Side-chain swaps in a minibinder against a thioesterase

The target is a thioesterase from Betaproteobacteria.

Target sequence: MTERRKLVRTDRMRMRWGEMDALGHMNNVSYLRYFEEVRIAWFGTLPIEYRIGSEGPILGTITCKYLKPAVYPVELEITSYIGNPGHSSFSMWHELYNAKDHNERFAEAEAKLVWIDIGAGRSRPMPDWMRETIQG

Starting minibinder sequence: EEEDEAERNFRRMMEEFRKIMRELGITDPEEVEEAIEEFLRFLAFGPASSPEEIRAFLAFFKRSH

Computed backbone of the complex, before any changes:
Amino acid sequence: MTERRKLVRTDRMRMRWGEMDALGHMNNVSYLRYFEEVRIAWFGTLPIEYRIGSEGPILGTITCKYLKPAVYPVELEITSYIGNPGHSSFSMWHELYNAKDHNERFAEAEAKLVWIDIGAGRSRPMPDWMRETIQG
Amino acid sequence: EEEDEAERNFRRMMEEFRKIMRELGITDPEEVEEAIEEFLRFLAFGPASSPEEIRAFLAFFKRSH
Repeated sequence: MTERRKLVRTDRMRMRWGEMDALGHMNNVSYLRYFEEVRIAWFGTLPIEYRIGSEGPILGTITCKYLKPAVYPVELEITSYIGNPGHSSFSMWHELYNAKDHNERFAEAEAKLVWIDIGAGRSRPMPDWMRETIQG
Repeated sequence: EEEDEAERNFRRMMEEFRKIMRELGITDPEEVEEAIEEFLRFLAFGPASSPEEIRAFLAFFKRSH
């Protein structure tokens, strides 16, 4: 990987029956919901609060590439990475696999997160500890 | 340093958020600050919001406060 992508989470879950759509595979929105869940879990590991006087990341943009349909039943695995730090932003990547066959990739996502001063509702430079988290 | 696309999108969304607050009569400084905090907490866990979603959020906020 020529860009430095730091692995920060590996999560496993079972696909739910209700996530299948009329075409017989996982609805495209459900992929994004899985990515959101693991991203929120990672935010929960950071020393941040979403209160006036605090700072934290907010999802700015996300793009998803749908590679192969996931079909119930399947055990899923998501690996999540961070990197590409800017002054007030950084990237997070998610990759979704069949947990029992990592050659079977269902989807990939790239998210751009923006560091926000909660009280002001405006972006601001990431603190040193966050920059070190991404780079270290 | 130059503002990237994600930063611009966030700034534009917050401009819209503030516009809709004014339209709904949310102008008291303490109430404005609370609305922003609650909205950002909501955003931390989801994708960016459309004007329709912002209006729905603020309608619930106003009813609750």

All structures and binding outcomes described here come from computation, and none has been measured in an experiment.

The first variant, Ala6→Glu + Ile36→Ser, is predicted to be deleterious relative to the starting design. Binder Ala6 originally rests against target Lys112, while Ile36 grazes target Ile118, Gly119 and Gly121. The variant cannot be placed reliably on the target, so its contacts are unknown. Crowding at position 6 or lost hydrophobic bulk at position 36 could be responsible.

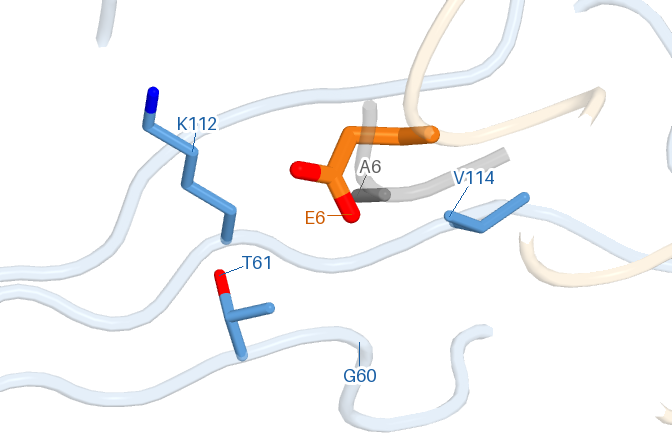
Ala6→Glu near target Lys112 and Val114, with the old side chain in gray, the new one in orange and target residues in blue. Only one of the repeated predictions is pictured each time, with dashes for its possible hydrogen bonds; the text goes by what most predictions agree on, which may be fewer bonds.

Asn9→His + Phe10→His is expected to reduce affinity. In the binder's first helix, Asn9 only brushes target Thr61, but Phe10 nestles among target Ile58, Ile116, Gly121 and Arg122. No trustworthy bound structure emerges, though a smaller, more polar histidine plausibly suits those isoleucines less well than phenylalanine does.

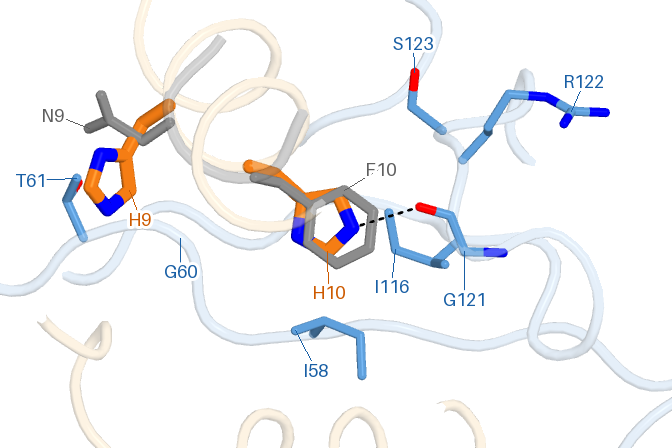
Asn9→His + Phe10→His, with target Ile58, Thr61, Ile116, Gly121 and Arg122.

Pairing Glu7→Tyr + Phe45→Asp is predicted to be deleterious. Before the swaps, binder Glu7 lies against target Ser88 and Val114, and Phe45 against target Ile40. The new binding geometry is uncertain, but aspartate would give up a hydrophobic ring and might bring a negative charge close to target Glu36.

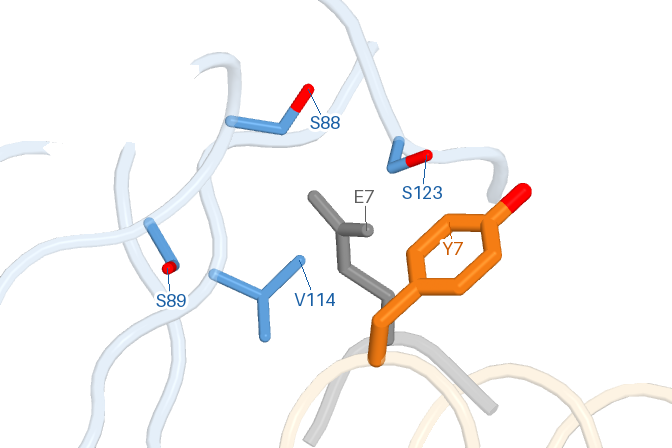
Glu7→Tyr beside target Ser88, Ser89, Val114 and Ser123.

With Glu33→Trp + Ala48→Gln, affinity is expected to fall, and the starting design remains the running best. Binder Glu33 makes only glancing contact with target Ile52, and Ala48, in a loop, has no consistent partner. The variant yields no dependable complex, and these sparse contacts do not explain the loss.

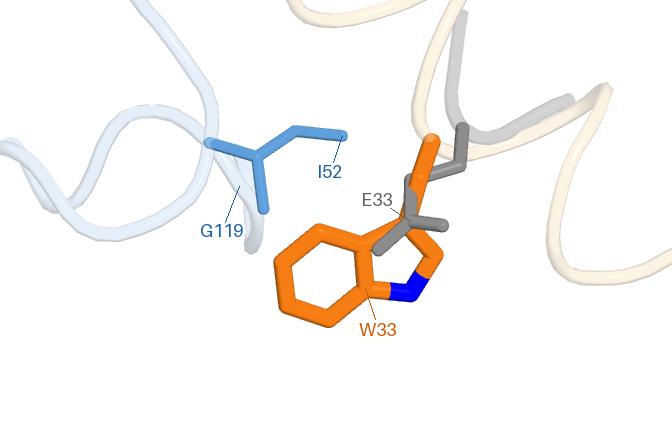
Glu33→Trp near target Ile52 and Gly119.

Glu1→His + Phe45→Arg is predicted to be strongly beneficial and becomes the running best. In the binder's second helix, Arg45 retains the contact with target Ile40, adds a salt bridge to target Glu36 and hydrogen-bonds through its backbone to target Arg39. Arginine probably fits because its hydrocarbon stem can cover a nonpolar surface while its charged tip meets the acid. His1 leans on target His87, whereas Glu1 had no stable contact, so either swap may contribute. Among the accompanying shifts, binder Leu43 gains a backbone-to-backbone hydrogen bond with target Leu59, and Gly46 loses its bond to target Glu36.

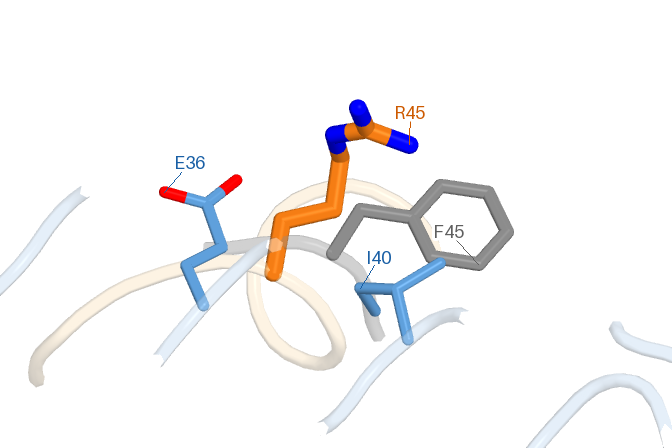
Phe45→Arg with target Glu36 and Ile40.

On this new background, Glu37→Tyr + Arg45→His is expected to reduce affinity. Binder Glu37 touches target Tyr50 and Arg51; tyrosine instead bonds to the Tyr50 backbone and lies along target Arg51, Ile52 and Ile118. His45 hydrogen-bonds to target Glu36 but lacks the salt bridge and the contacts with target Ile40 and Arg39. Binder Arg41 and Leu43 also lose hydrogen bonds, and together these losses seem to outweigh anything the tyrosine adds.

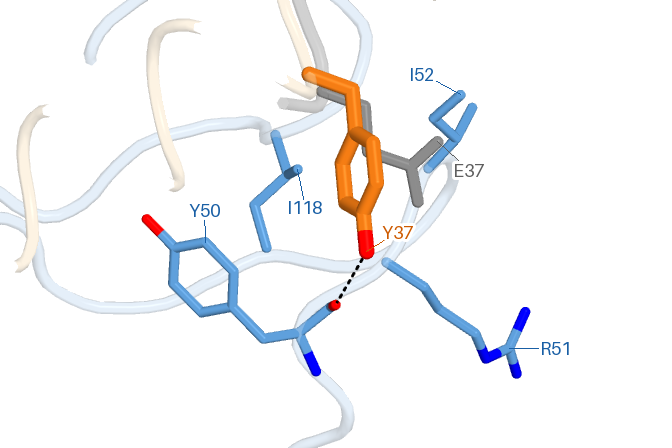
Glu37→Tyr among target Tyr50, Arg51, Ile52 and Ile118.

Glu33→Asp + Gly46→Gln is expected to enhance affinity, and both swaps are carried forward. Asp33 sits against target Ile52, as the glutamate did. Gln46 keeps glycine's faint contact with target Leu59 and adds another with target Glu36. Farther away, binder His1 gains a hydrogen bond to target His87. These small changes offer no clear explanation for the gain.

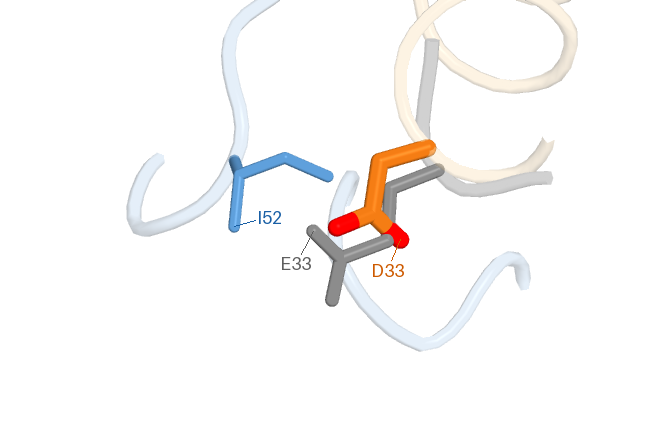
Glu33→Asp next to target Ile52.

The prediction for Leu40→Gln + Leu43→Trp is deleterious. Binder Leu40 covers target Ile58, Ile116 and Ile118. Glutamine keeps only Ile116 of these, while hydrogen-bonding to the backbone of target Gly119 and Ala120. Trp43 preserves leucine's contacts and adds a bond to the target Leu59 backbone, but binder Glu7 lets go of target Ser88. New hydrogen bonds may not repay lost hydrophobic packing, since polar groups must shed water to form them.

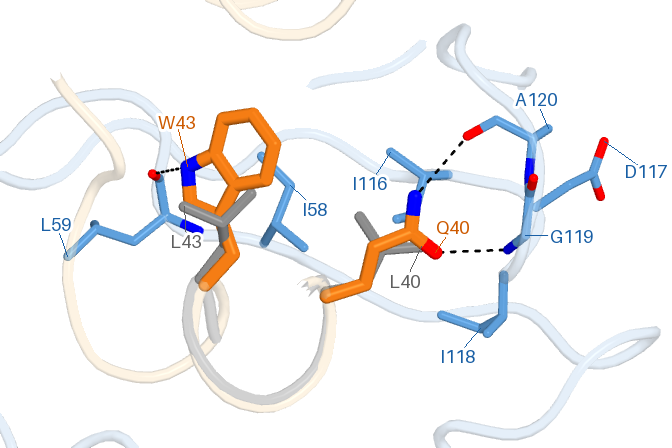
Leu40→Gln + Leu43→Trp, with target Ile58, Leu59, Ile116, Ile118, Gly119 and Ala120.

Phe10→Trp + Leu43→Gly is expected to reduce affinity sharply. Of the target residues surrounding Phe10, tryptophan holds on to Ile58 alone. Gly43 still makes the backbone bond with target Leu59 but has no side chain to lay on Ile58. Both swaps thus appear to weaken the same hydrophobic cluster, and glycine may also loosen the helix.

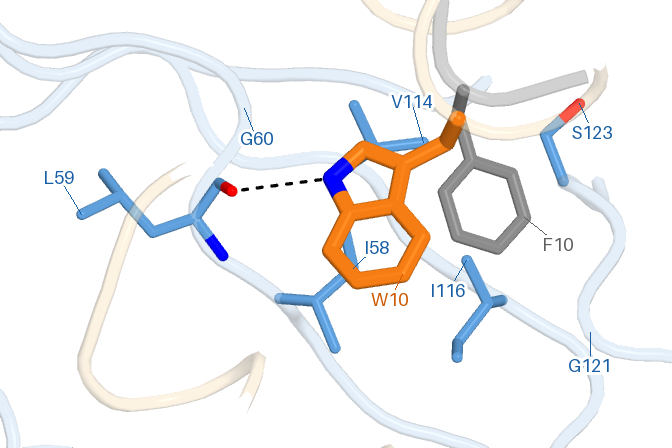
Phe10→Trp near target Ile58, Val114, Ile116 and Gly121.

A strongly deleterious effect is predicted for Asp4→Leu + Pro47→Tyr. Binder Asp4 hydrogen-bonds to target Ser89, whereas leucine finds no lasting partner, and nearby His1 loses its hold on target His87. In the binder's loop, Pro47 rests on target Leu59, while tyrosine meets target Gly60 instead. The cost could come from the lost polar contacts, the loss of proline's rigidity, or both.

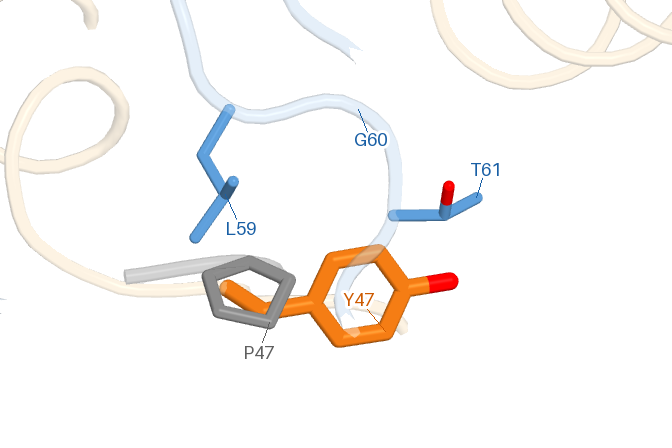
Pro47→Tyr alongside target Leu59, Gly60 and Thr61.

Arg41→Lys + Ala44→Leu is predicted to be deleterious. Lys41 stays against target Tyr50 but lacks arginine's hydrogen bond to that residue's backbone. Leu44 keeps alanine's contact with Tyr50 and also reaches target Phe43, while binder Glu37 loses its bond to the target Ile52 backbone. Extra bulk apparently fails to compensate for fewer polar links to this target loop.

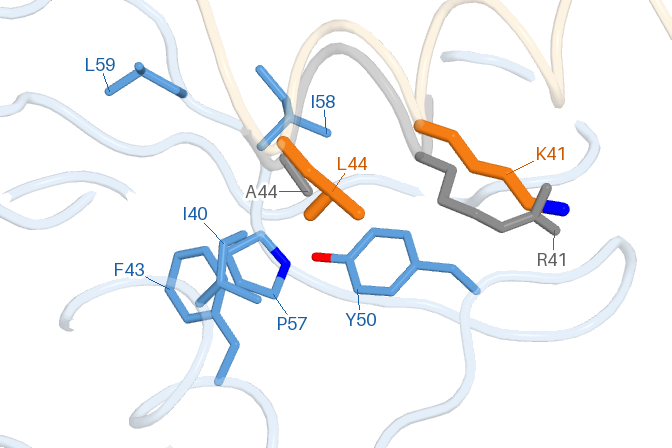
Arg41→Lys + Ala44→Leu, with target Ile40, Phe43 and Tyr50.

Much lower affinity is expected from Phe10→Tyr + Pro47→Met. Tyr10 has the same neighbors as phenylalanine, and Met47 keeps target Leu59 while adding target Thr61, so the local contacts do not account for the drop. Elsewhere, binder Glu7 loses its bond to the target Ser88 backbone, and Arg18 shifts from target Ala120 to Gly119. A poorly accommodated hydroxyl or a floppier loop is a possible cause.

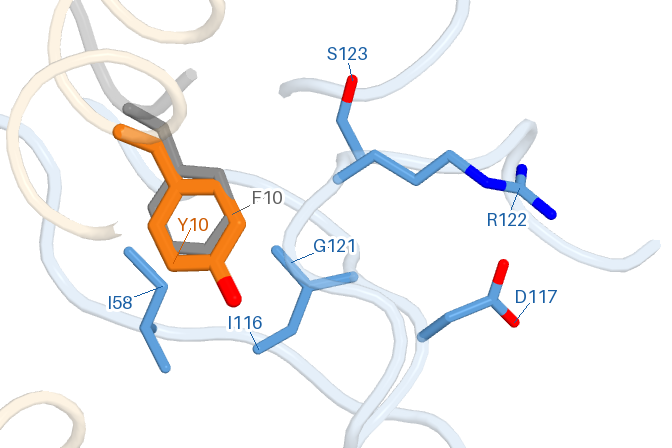
Phe10→Tyr among target Ile58, Ile116, Gly121 and Arg122.

His1→Gln + Arg45→Lys is expected to reduce affinity. Gln1 merely skims target His87, to which histidine was hydrogen-bonded. Lys45 maintains the contacts with target Ile40 and Arg39 but forms no salt bridge with target Glu36. This suggests that arginine's reach and broad guanidinium group matter as well as its charge.

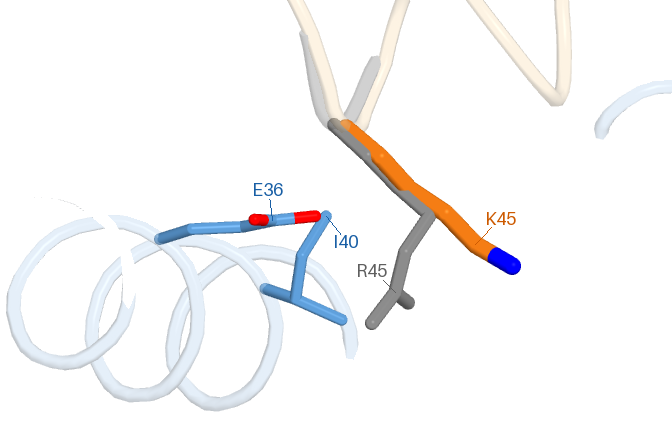
Arg45→Lys with target Glu36 and Ile40.

Glu7→Pro + Arg45→Lys is predicted to be highly deleterious. Pro7 touches target Val114, giving up glutamate's hydrogen bonds to the side chain and backbone of target Ser88. Lys45 contacts target Glu36 this time, still without a salt bridge. The steeper decline than in the previous lysine variant suggests a cost from proline, which also tends to disrupt helices.

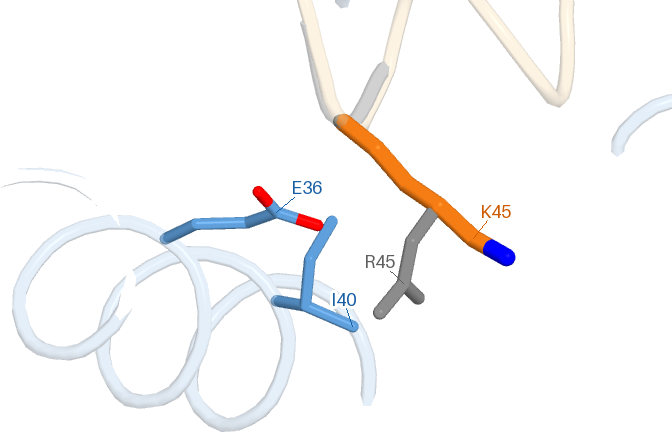
Arg45→Lys in this variant, beside target Glu36 and Ile40.

For Asp4→Asn + Leu43→Arg, a large reduction in affinity is expected. Asn4 preserves the hydrogen bond to target Ser89. Arg43 retains leucine's contacts with target Ile58 and Leu59 and adds a bond to the Leu59 backbone. The contacts alone leave the result unexplained, though placing a charge against a hydrophobic patch may be costly.

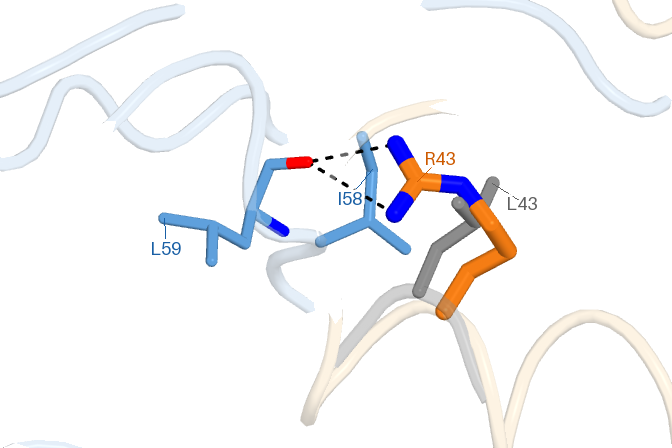
Leu43→Arg next to target Ile58 and Leu59.

Asp4→Gln + Ile36→Leu is predicted to be beneficial and becomes the running best. Leu36 settles against target Gly119, where isoleucine only grazed target Ile118 and Gly121. Gln4 gives up the bond to target Ser89 and binder His1 leaves target His87, but binder Glu3 now engages target Gly86 and the His87 backbone. The gain may reflect leucine's fit, the rearranged N-terminus, or both, and comes despite binder Glu2 approaching the like-charged target Glu110.

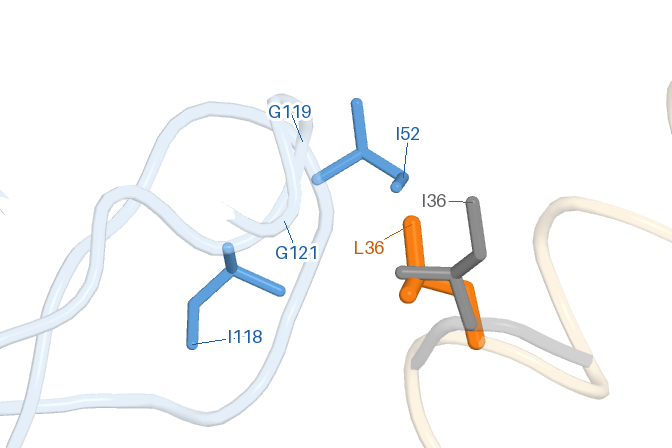
Ile36→Leu near target Ile52, Ile118, Gly119 and Gly121.

This variant is the best overall, with predicted binding far better than that of the start. It carries Glu1→His + Asp4→Gln + Glu33→Asp + Ile36→Leu + Phe45→Arg + Gly46→Gln.

Final sequence: HEEQEAERNFRRMMEEFRKIMRELGITDPEEVDEALEEFLRFLARQPASSPEEIRAFLAFFKRSH

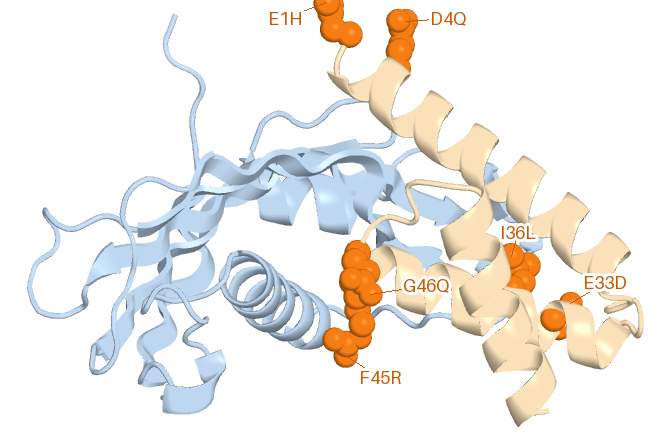
The final complex, with the target in pale blue, the binder in pale orange and side chains that differ from the start as orange spheres.

Because the swaps come in pairs, preferences at single positions are inferences. The predictions favor a hydrophobic center, with binder Phe10, Leu40 and Leu43 covering target Ile58, Ile116 and Ile118, and Leu36 nearby on target Gly119. At binder position 45 they favor arginine, which both covers target Ile40 and pairs with target Glu36. Around these sit polar anchors: binder Glu37 and Arg41 bond to the target backbone at Ile52 and Tyr50, Glu3 and Glu7 hold the region around target Ser88, and Arg18 reaches the target Ala120 backbone. A small Ala44 and a rigid Pro47 round out the favored binder surface.

The predictions disfavor variants that alter the binder's Phe10 ring, make position 40 polar, put glycine, tryptophan or arginine at 43, replace Arg41 or Arg45 with lysine, or introduce proline at 7. Added contacts or hydrogen bonds are not enough by themselves, and the favored designs keep the hydrophobic center intact while matching charges and backbone groups around its rim.